# Side-chain swaps in a minibinder against ribonuclease HII

The target is ribonuclease HII from an unclassified Campylobacter.

Target sequence: MIGIDEAGRGAFAGPLVLAACKLKININELNDSKKLSAKKRENLYEIIKQNSDYLVVFVDNEYIDLNGIRAAYQKALGEIIEHFEKDELLFDGNTDYGMGIKTLINADEIEPCVMAASILAKVSRDNFMANLDDNLYDYKSHKGYGTKTHIEAIKIHGLSLLHRRSFCAKYSR

Starting minibinder sequence: MRRRRVVARRTERVRSPRTGEEQPITVLELVDEEGGITELIRPATDEEMRQPNDDDLDPALANSRLFRALLR

A model of the two together, with the target as the first chain:
């Protein structure tokens, strides 16, 4: 079984990230349905990378603006289907975006490989946002999401090249 | 899925700041026929570890935000 999950669906800036993960070992902390702390997610991120076959796919904000969020999912899922056996895939949620893969609502709470994929997607995206060369929007704090602080920065500085204009252009006027 | 091309590939040993363990990682930048860009991260293959960069790729398109973020 190969788990899929995403991060950054609703963000005002930065990429949509999907991850797929096939675990090579049993990682006991992934069997716990309780919410993980940020520190524990970072620990598991390193353990998962060392003990899985995985793919992390970044679809940038420009693609999302040009084609829409559905097409961005389809593009990322297409790369995952190219890398892994389609019949072994399980995507967290209620839609496969027409890609012909299995889905399960709350799969990240049920299947350890989906929880692993969730960690890969979130930590990879958070690291990308935190390492941007940015002194205007403070992406390391809000990871591109539409917090009050982020909206205030947009009102002052306008939209950057990383912003999803279709999601947030109204705040720059 | 549309045909796409690999326009940049970089393979590096990335050291975990927490464990000190090194892990060989490959980063790819792909461009489709309409100019859409995606970037991939996966474990490096043994072959990629022998040739960590591909000199035949188009260098004008090898400007990945992800490569820059990982190499800082």
């Amino acid at each position: 079984m190969i788990g899929i999950d995403e991060a950054g669906r609703g963000a005002f800036a930065g990429p949509l990230v999907l991850a797929a993960c096939k675990l090579k070992i049993n990682i006991n902390e992934l069997n716990d349905s309780k919410k993980l702390s940020a520190k524990k997610r970072e620990n598991l991120y390193e353990i998962i990378k060392q003990n899985s076959d995985y793919l992390v796919v970044f679809v940038d904000n420009e693609y999302i603006d040009l084609n829409g969020i559905r097409a961005a999912y389809q593009k990322a899922l297409g790369e995952i289907i190219e890398h892994f056996e389609k019949d072994e895939l399980l995507f967290d949620g209620n839609t496969d975006y027409g890609m012909g893969i299995k889905t399960l609502i709350n799969a990240d709470e049920i299947e350890p490989c989906v929880m692993a994929a969730s960690i890969l997607a979130k930590v990879s995206r958070d690291n990308f946002m935190a390492n941007l060369d940015d002194n205007l929007y403070d992406y390391k704090s809000h990871k591109g999401y539409g917090t009050k602080t982020h909206i205030e920065a947009i009102k002052i500085h306008g939209l950057s090249l990383l912003h999803r204009r279709s999601f947030c252009a109204k705040y720059s006027r | 899925m549309r045909r796409r091309r690999v326009v940049a590939r970089r393979t590096e040993r990335v050291r975990s700041p927490r464990t000190g363990e090194e892990q060989p990682i490959t980063v790819l930048e792909l461009v489709d026929e309409e100019g859409g860009i995606t970037e991939l991260i996966r474990p490096a293959t043994d072959e990629e570890m022998r040739q960590p960069n591909d000199d035949d790729l188009d260098p004008a398109l090898a400007n990945s935000r992800l490569f820059r973020a990982l190499l800082r």

All structures and changes in binding described here are a computer model's predictions, not measurements.

1. The first candidate carries D54P, in a binder loop, and its predicted affinity increases over the starting design. Neither Asp54 nor the new proline keeps a lasting contact with the target, so the contacts do not explain the gain. Proline restricts the backbone and may help the loop hold a useful shape. This candidate becomes the working design.

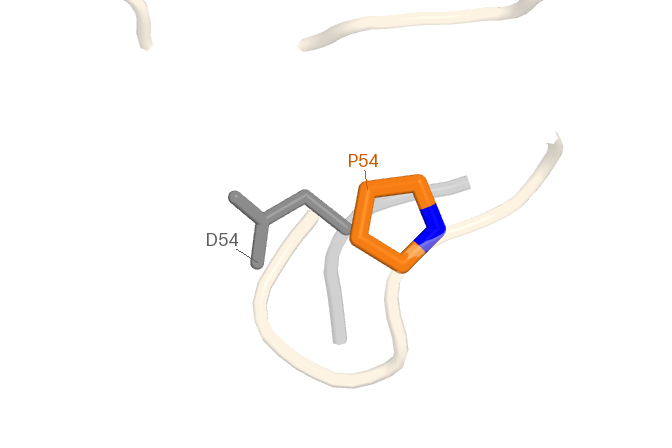
The D54P site, with the old side chain gray and the new one orange; target residues, blue in the close-ups, are too distant to appear here. These views use one predicted model apiece and draw its polar contacts as dashes; the description keeps to bonds found in a majority of the models.

2. L30A, in the binder's second strand, is predicted to be strongly deleterious. Leu30 only grazes the target's Glu79, yet with alanine there the model cannot place the binder reliably. So light a contact hardly accounts for the loss. More plausibly, the leucine supports the binder's own structure, and a methyl group is too small to replace it. The swap is dropped.

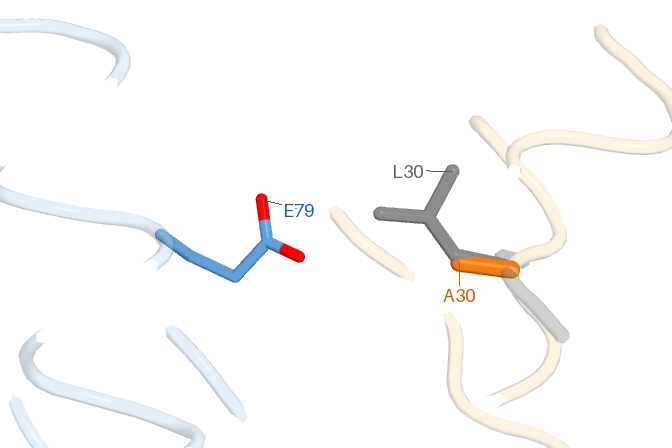
L30A beside the target's Glu79, with the candidate overlaid on the earlier pose.

3. With Q23L/L70Q/R72E, predicted affinity decreases sharply. Gln23, in the second strand, rests against the target's Lys49 and Gln50, a polar patch that may suit an amide better than leucine. Leu70, in the second helix, has no regular target contact at this stage, and the terminal Arg72 just brushes the target's Tyr45 and Asn127. The candidate has no dependable binding pose, and the blame cannot be assigned to any one swap. None is kept.

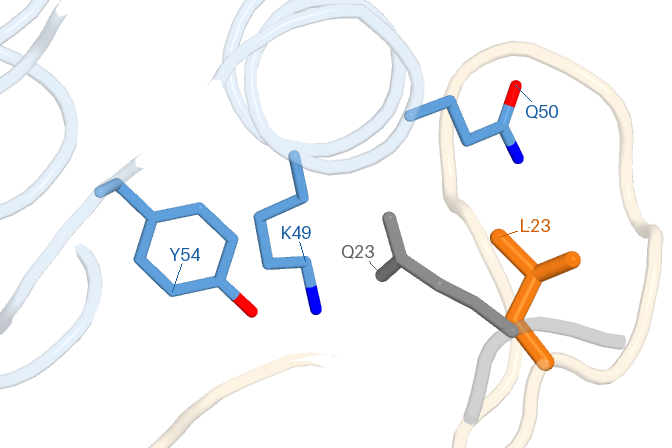
Q23L near the target's Lys49, Gln50 and Tyr54, with the candidate overlaid on the earlier pose.

4. The combination R2S/I37V/E39A is predicted to be beneficial. Ser2, near the binder's N-terminus, lightly touches the target's Lys75, whereas Arg2 had no persistent partner. In the third strand, Val37 makes backbone hydrogen bonding to the target's Asp60 that Ile37 lacked, and Ala39 keeps the backbone hydrogen bond that Glu39 made with the target's Phe58. Such strand pairing uses main-chain atoms, so it can survive the loss of a long, charged side chain.

Elsewhere, the binder's Glu34 gains a backbone hydrogen bond to the target's Asn67, and the binder's Phe67 settles against the target's Phe58 and Phe128. Better strand pairing and aromatic packing may both contribute, though no single swap can be credited. All three enter the working design.

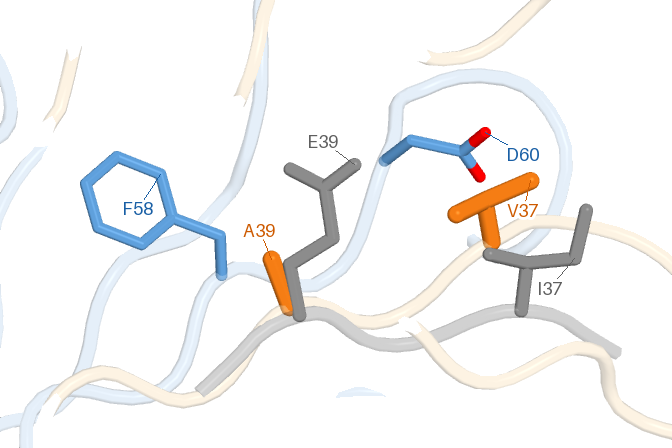
E39A and I37V alongside the target's Phe58 and Asp60.

5. E21Q/G35S/L66I brings a large decrease in predicted affinity. Glu21, in the second strand, is in marginal contact with the target's Gln50, and Gly35, in the third, skims the target's Tyr63, Leu66 and Asn67. The binder's own Leu66, in its second helix, lies against the target's hydrophobic Phe128 and Leu162. After the swaps, no trustworthy pose emerges. Serine may be unable to adopt the glycine's backbone shape, or isoleucine, which branches close to the backbone, may fit the helix and its partners poorly. The working design stays as it is.

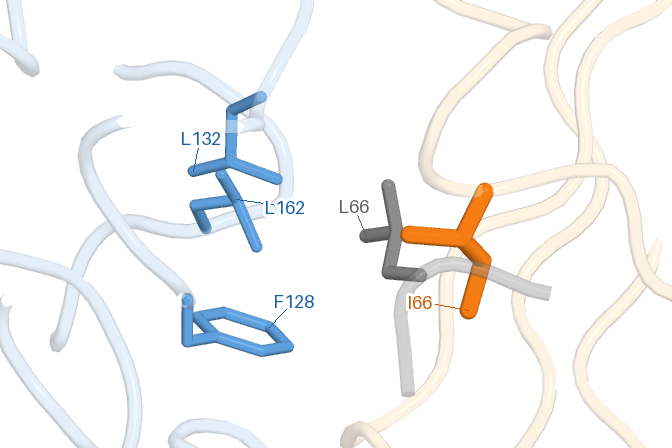
L66I among the target's Phe128, Leu132 and Leu162.

6. Predicted affinity decreases with E21T/L30K/R42L. Thr21 grazes the target's Gln50 as Glu21 did, and Leu42, in the third strand, takes over the contact of Arg42 with the target's Leu55. Lys30 reaches the target's Glu79 and forms a salt bridge, while the binder's Thr19 loses its hydrogen bond to Gln50. The new charge pair looks attractive but does not rescue the set, perhaps because it comes at the cost of a structurally useful leucine. These swaps are discarded.

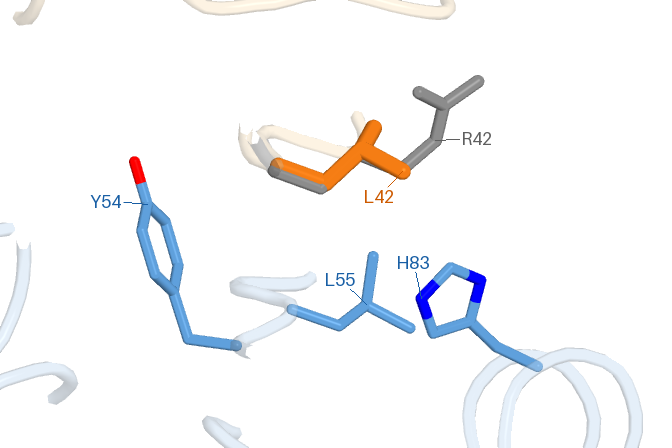
R42L with the target's Tyr54, Leu55 and His83.

7. D32E, in the second strand, is predicted to be deleterious. Asp32 forms a salt bridge with the target's Lys75, whereas Glu32 holds no stable contact. The pose shifts, and the binder's Glu33 pairs with Lys75 instead, which brings it close to the like charge of the target's Glu79. Farther off, the binder's Ser16 loses its hydrogen bond to the target's Glu46, and Arg18 leaves the target's Asn43 and Glu46. The charge is unchanged, so the extra methylene probably spoils the geometry. Asp32 is retained.

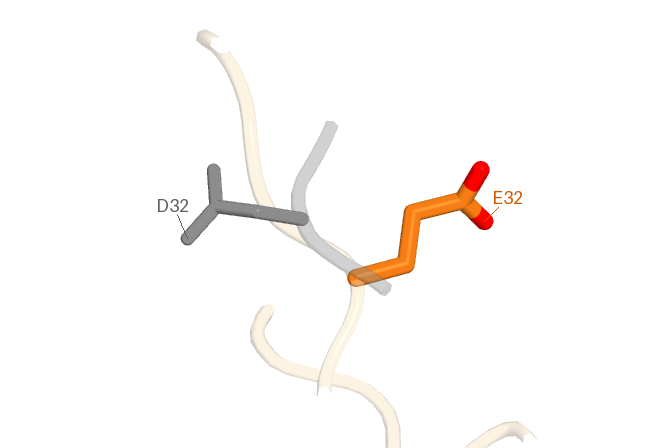
D32E, with the earlier binder overlaid on the new pose and no target residue near enough to draw.

8. The loop swap T19S is predicted to be neutral. Thr19 both hydrogen bonds to the target's Gln50 and leans against it, while serine, lacking the methyl group, makes only slight contact. This polar interaction appears to contribute little, possibly because water is a comparable partner for such groups. The working design keeps threonine.

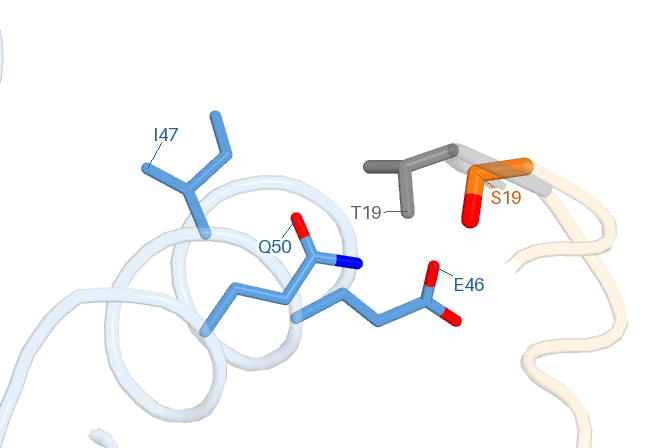
T19S near the target's Glu46, Ile47 and Gln50.

9. R42S, in the third strand, lowers predicted affinity substantially. Ser42 still touches the target's Leu55 and adds a hydrogen bond to the backbone of the target's Tyr54. The binder's Leu66 and Ala69 also gain contact with the target's Phe58 and Phe128, respectively. However, the binder's Arg18 separates from the target's Glu46, Gln23 from Lys49, and Phe67 from Phe58. Arginine's long side chain may help seat the whole binder in a way that a local hydrogen bond cannot replace. Arg42 stays.

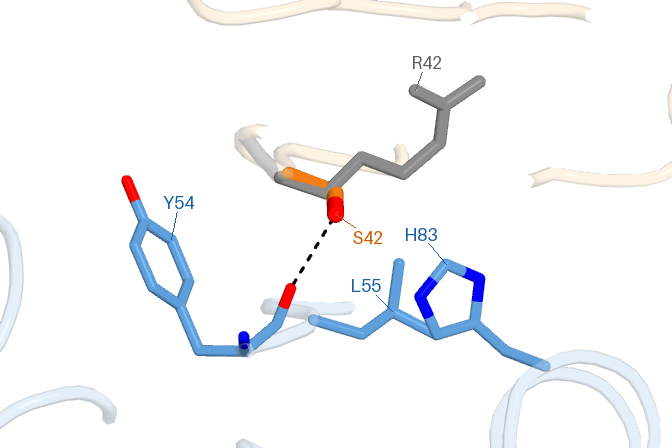
R42S with the target's Tyr54, Leu55 and His83.

10. For P43I, one position along the same strand, the predicted effect is severely deleterious. Pro43 sits against the target's Tyr54, and proline rings often pair well with aromatic side chains. With isoleucine, the model finds no convincing arrangement of the complex. Because isoleucine is also nonpolar, the ring's shape or its restraint on the backbone is likely what matters. The swap is not adopted.

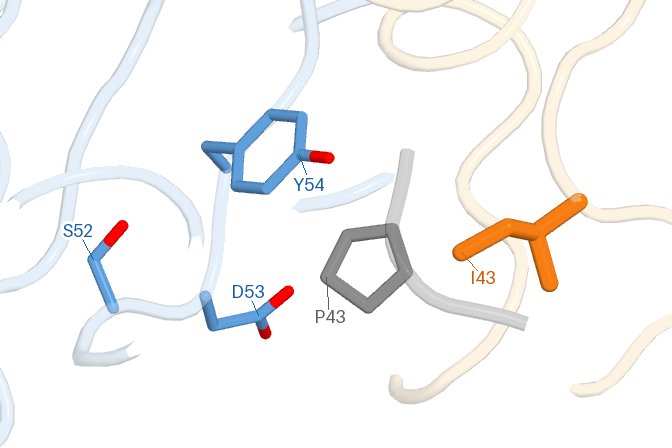
P43I near the target's Ser52, Asp53 and Tyr54, with the candidate overlaid on the earlier pose.

11. L40V, in the third strand, leaves predicted affinity essentially unchanged. Leu40 contacts the target's Val57 and Glu79, while the shorter valine contacts Leu55 and Val57, staying on nonpolar surface. The binder's Thr38 gains contact with the target's Val59, Ala69 with Phe128, and Arg72 with the backbone of Asn131. In exchange, the backbone hydrogen bonds from the binder's Glu34 and Val37 to the target's Asn67 and Asp60 disappear. Either aliphatic side chain seems to serve, and leucine is kept.

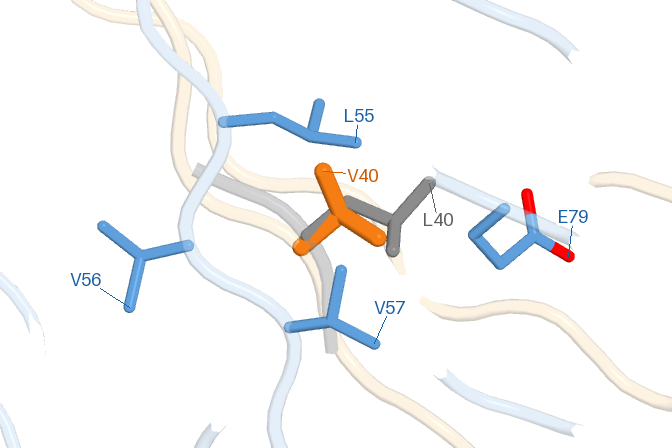
L40V facing the target's Leu55, Val56, Val57 and Glu79.

12. E21Q on its own is predicted to be neutral. Gln21 lies more fully against the target's Gln50 than Glu21 does, with no evident benefit. The result also suggests that the loss in candidate 5 came from G35S, L66I or their combination with this swap, rather than from Gln21 alone. The working design keeps Glu21.

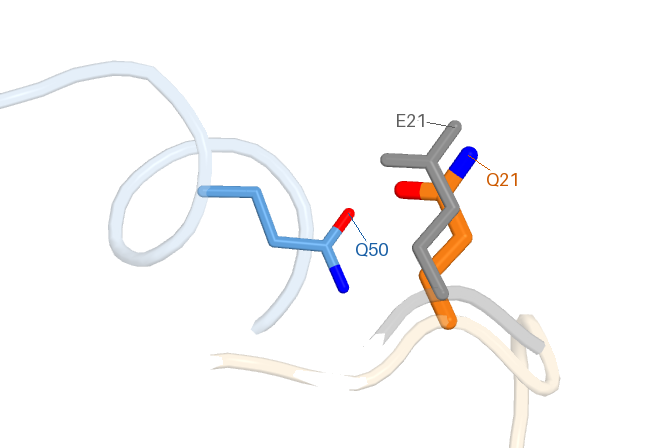
E21Q next to the target's Gln50.

13. With L40Y, predicted affinity decreases. Tyrosine covers the target's Leu55, Val57 and Glu79 and hydrogen bonds to Glu79, so locally it looks like an improvement on leucine. The binder's Leu66 and Ala69 gain contacts too. But the binder's Arg18 parts from the target's Glu46, and the backbone hydrogen bonds of Glu34 to Asn67 and of Val37 to Asp60 are lost. Valine gave up those same backbone bonds without penalty, so they are unlikely to be the whole explanation. The ring may simply be too bulky for this site, and Leu40 remains.

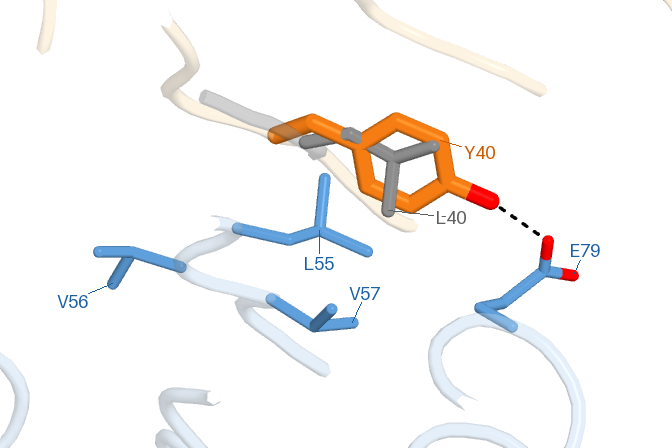
L40Y facing the target's Leu55, Val56, Val57 and Glu79.

14. Predicted affinity increases with E29Q, in the second strand. Neither Glu29 nor Gln29 engages the target consistently, so the effect is presumably indirect. The binder's Thr38 now meets the target's Val59, and Arg65, in the second helix, lies against the target's Leu161 and Leu162. The binder's Ser16 and Arg18 lose their contacts with the target's Glu46, and Glu34 loses its bond to Asn67. Removing the charge may let the binder settle toward nonpolar surface at the expense of peripheral polar contacts. Gln29 joins the working design.

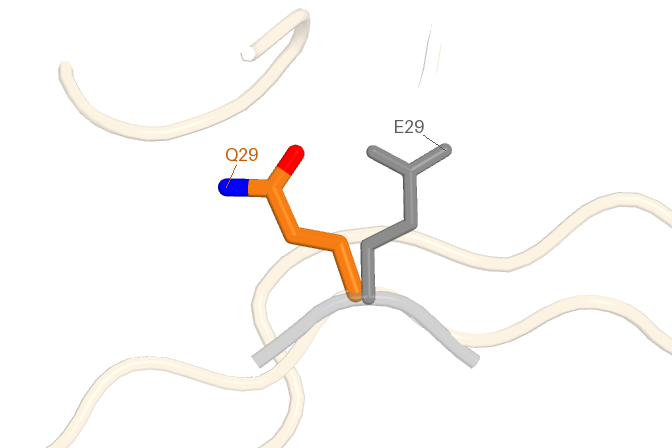
The E29Q site, with no target residue near enough to draw.

15. E48D, in the binder's first helix, is predicted to be highly deleterious. Neither side chain has a sustained contact with the target. Elsewhere, the binder's Arg72 gains contact with the target's Asn131 and Leu66 loses contact with the target's Pro15, changes that do little to explain so large a drop. Aspartate is less favorable in helices than glutamate and has a shorter reach, so the damage may lie within the binder. Glu48 is retained.

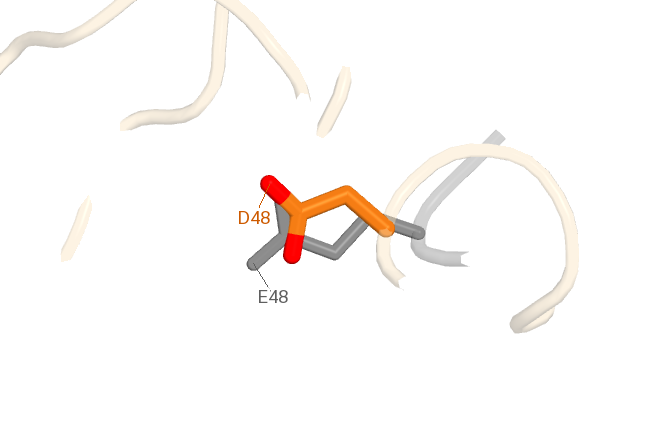
The E48D site, with no target residue near enough to draw.

16. L30F/L40R/L66G produces a steep decrease in predicted affinity. Phe30 loses the faint contact of Leu30 with the target's Glu79. Arg40 forms salt bridges with the target's Glu79 and Glu82 and still touches Leu55, but gives up Val57. Gly66 only skims the target's Phe128, where Leu66 spanned Pro15, Phe58 and Phe128.

The binder's Arg65 and Ala69 also lose their hydrophobic partners, and Arg4 comes near the like charge of the target's Lys75, although Glu34 and Val37 gain backbone hydrogen bonds. Glycine tends to destabilize helices and offers no side chain, making it a plausible cause, but the swaps are not tested separately. All three are rejected.

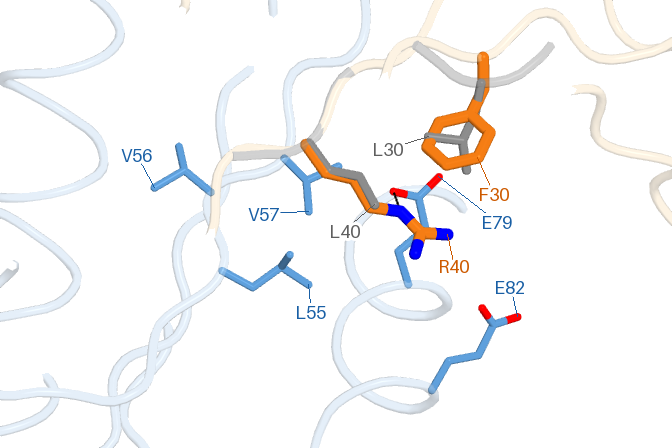
L40R and L30F near the target's Leu55, Val56, Val57, Glu79 and Glu82.

The best design overall is candidate 14, which carries R2S/E29Q/I37V/E39A/D54P. Its interface is modelled with confidence, and its predicted affinity is far higher than that of the starting design.

Final sequence: MSRRRVVARRTERVRSPRTGEEQPITVLQLVDEEGGVTALIRPATDEEMRQPNPDDLDPALANSRLFRALLR

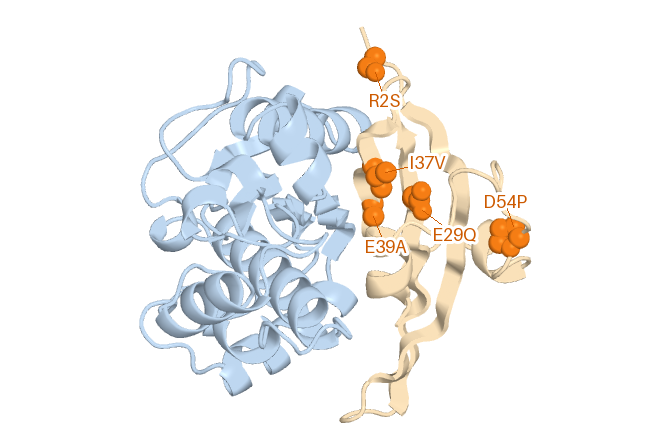
The final complex, with the target pale blue, the binder pale orange and the side chains that differ from the start as orange spheres.

For this target, the predictions favor a binder strand that pairs with the target's strand, with the backbones of binder residues Ala39 and Ile41 bonding to Phe58 and Val56. A small side chain is enough at position 39. Along that strand, they favor Thr38 against the target's Val59, leucine or valine at 40 against Leu55 and Val57, the long Arg42 over Leu55, and Pro43 against Tyr54. The binder's second helix supplies the other nonpolar surface: Leu66, Ala69 and Leu70 cover the patch around the target's Phe58 and Phe128, and Arg65 lies on Leu161 and Leu162.

Polar contacts frame this core. The short, acidic Asp32 pairs with the target's Lys75, Arg4 with Glu79, Arg18 with Asn43, and Gln23 with Lys49 and Gln50. Positions 19 and 21 tolerate conservative swaps. Away from direct contact, the predictions favor Pro54, Gln29 and Glu48, along with Leu30 at the margin of the interface.

The predictions argue against shrinking Leu30 or Arg42, lengthening Asp32, replacing Pro43, or placing a bulky ring at 40. They also suggest caution with Leu66, although it is only changed in combination. A new hydrogen bond or salt bridge is not in itself a predicted gain, and it should be weighed against what happens to the packing across the rest of the interface.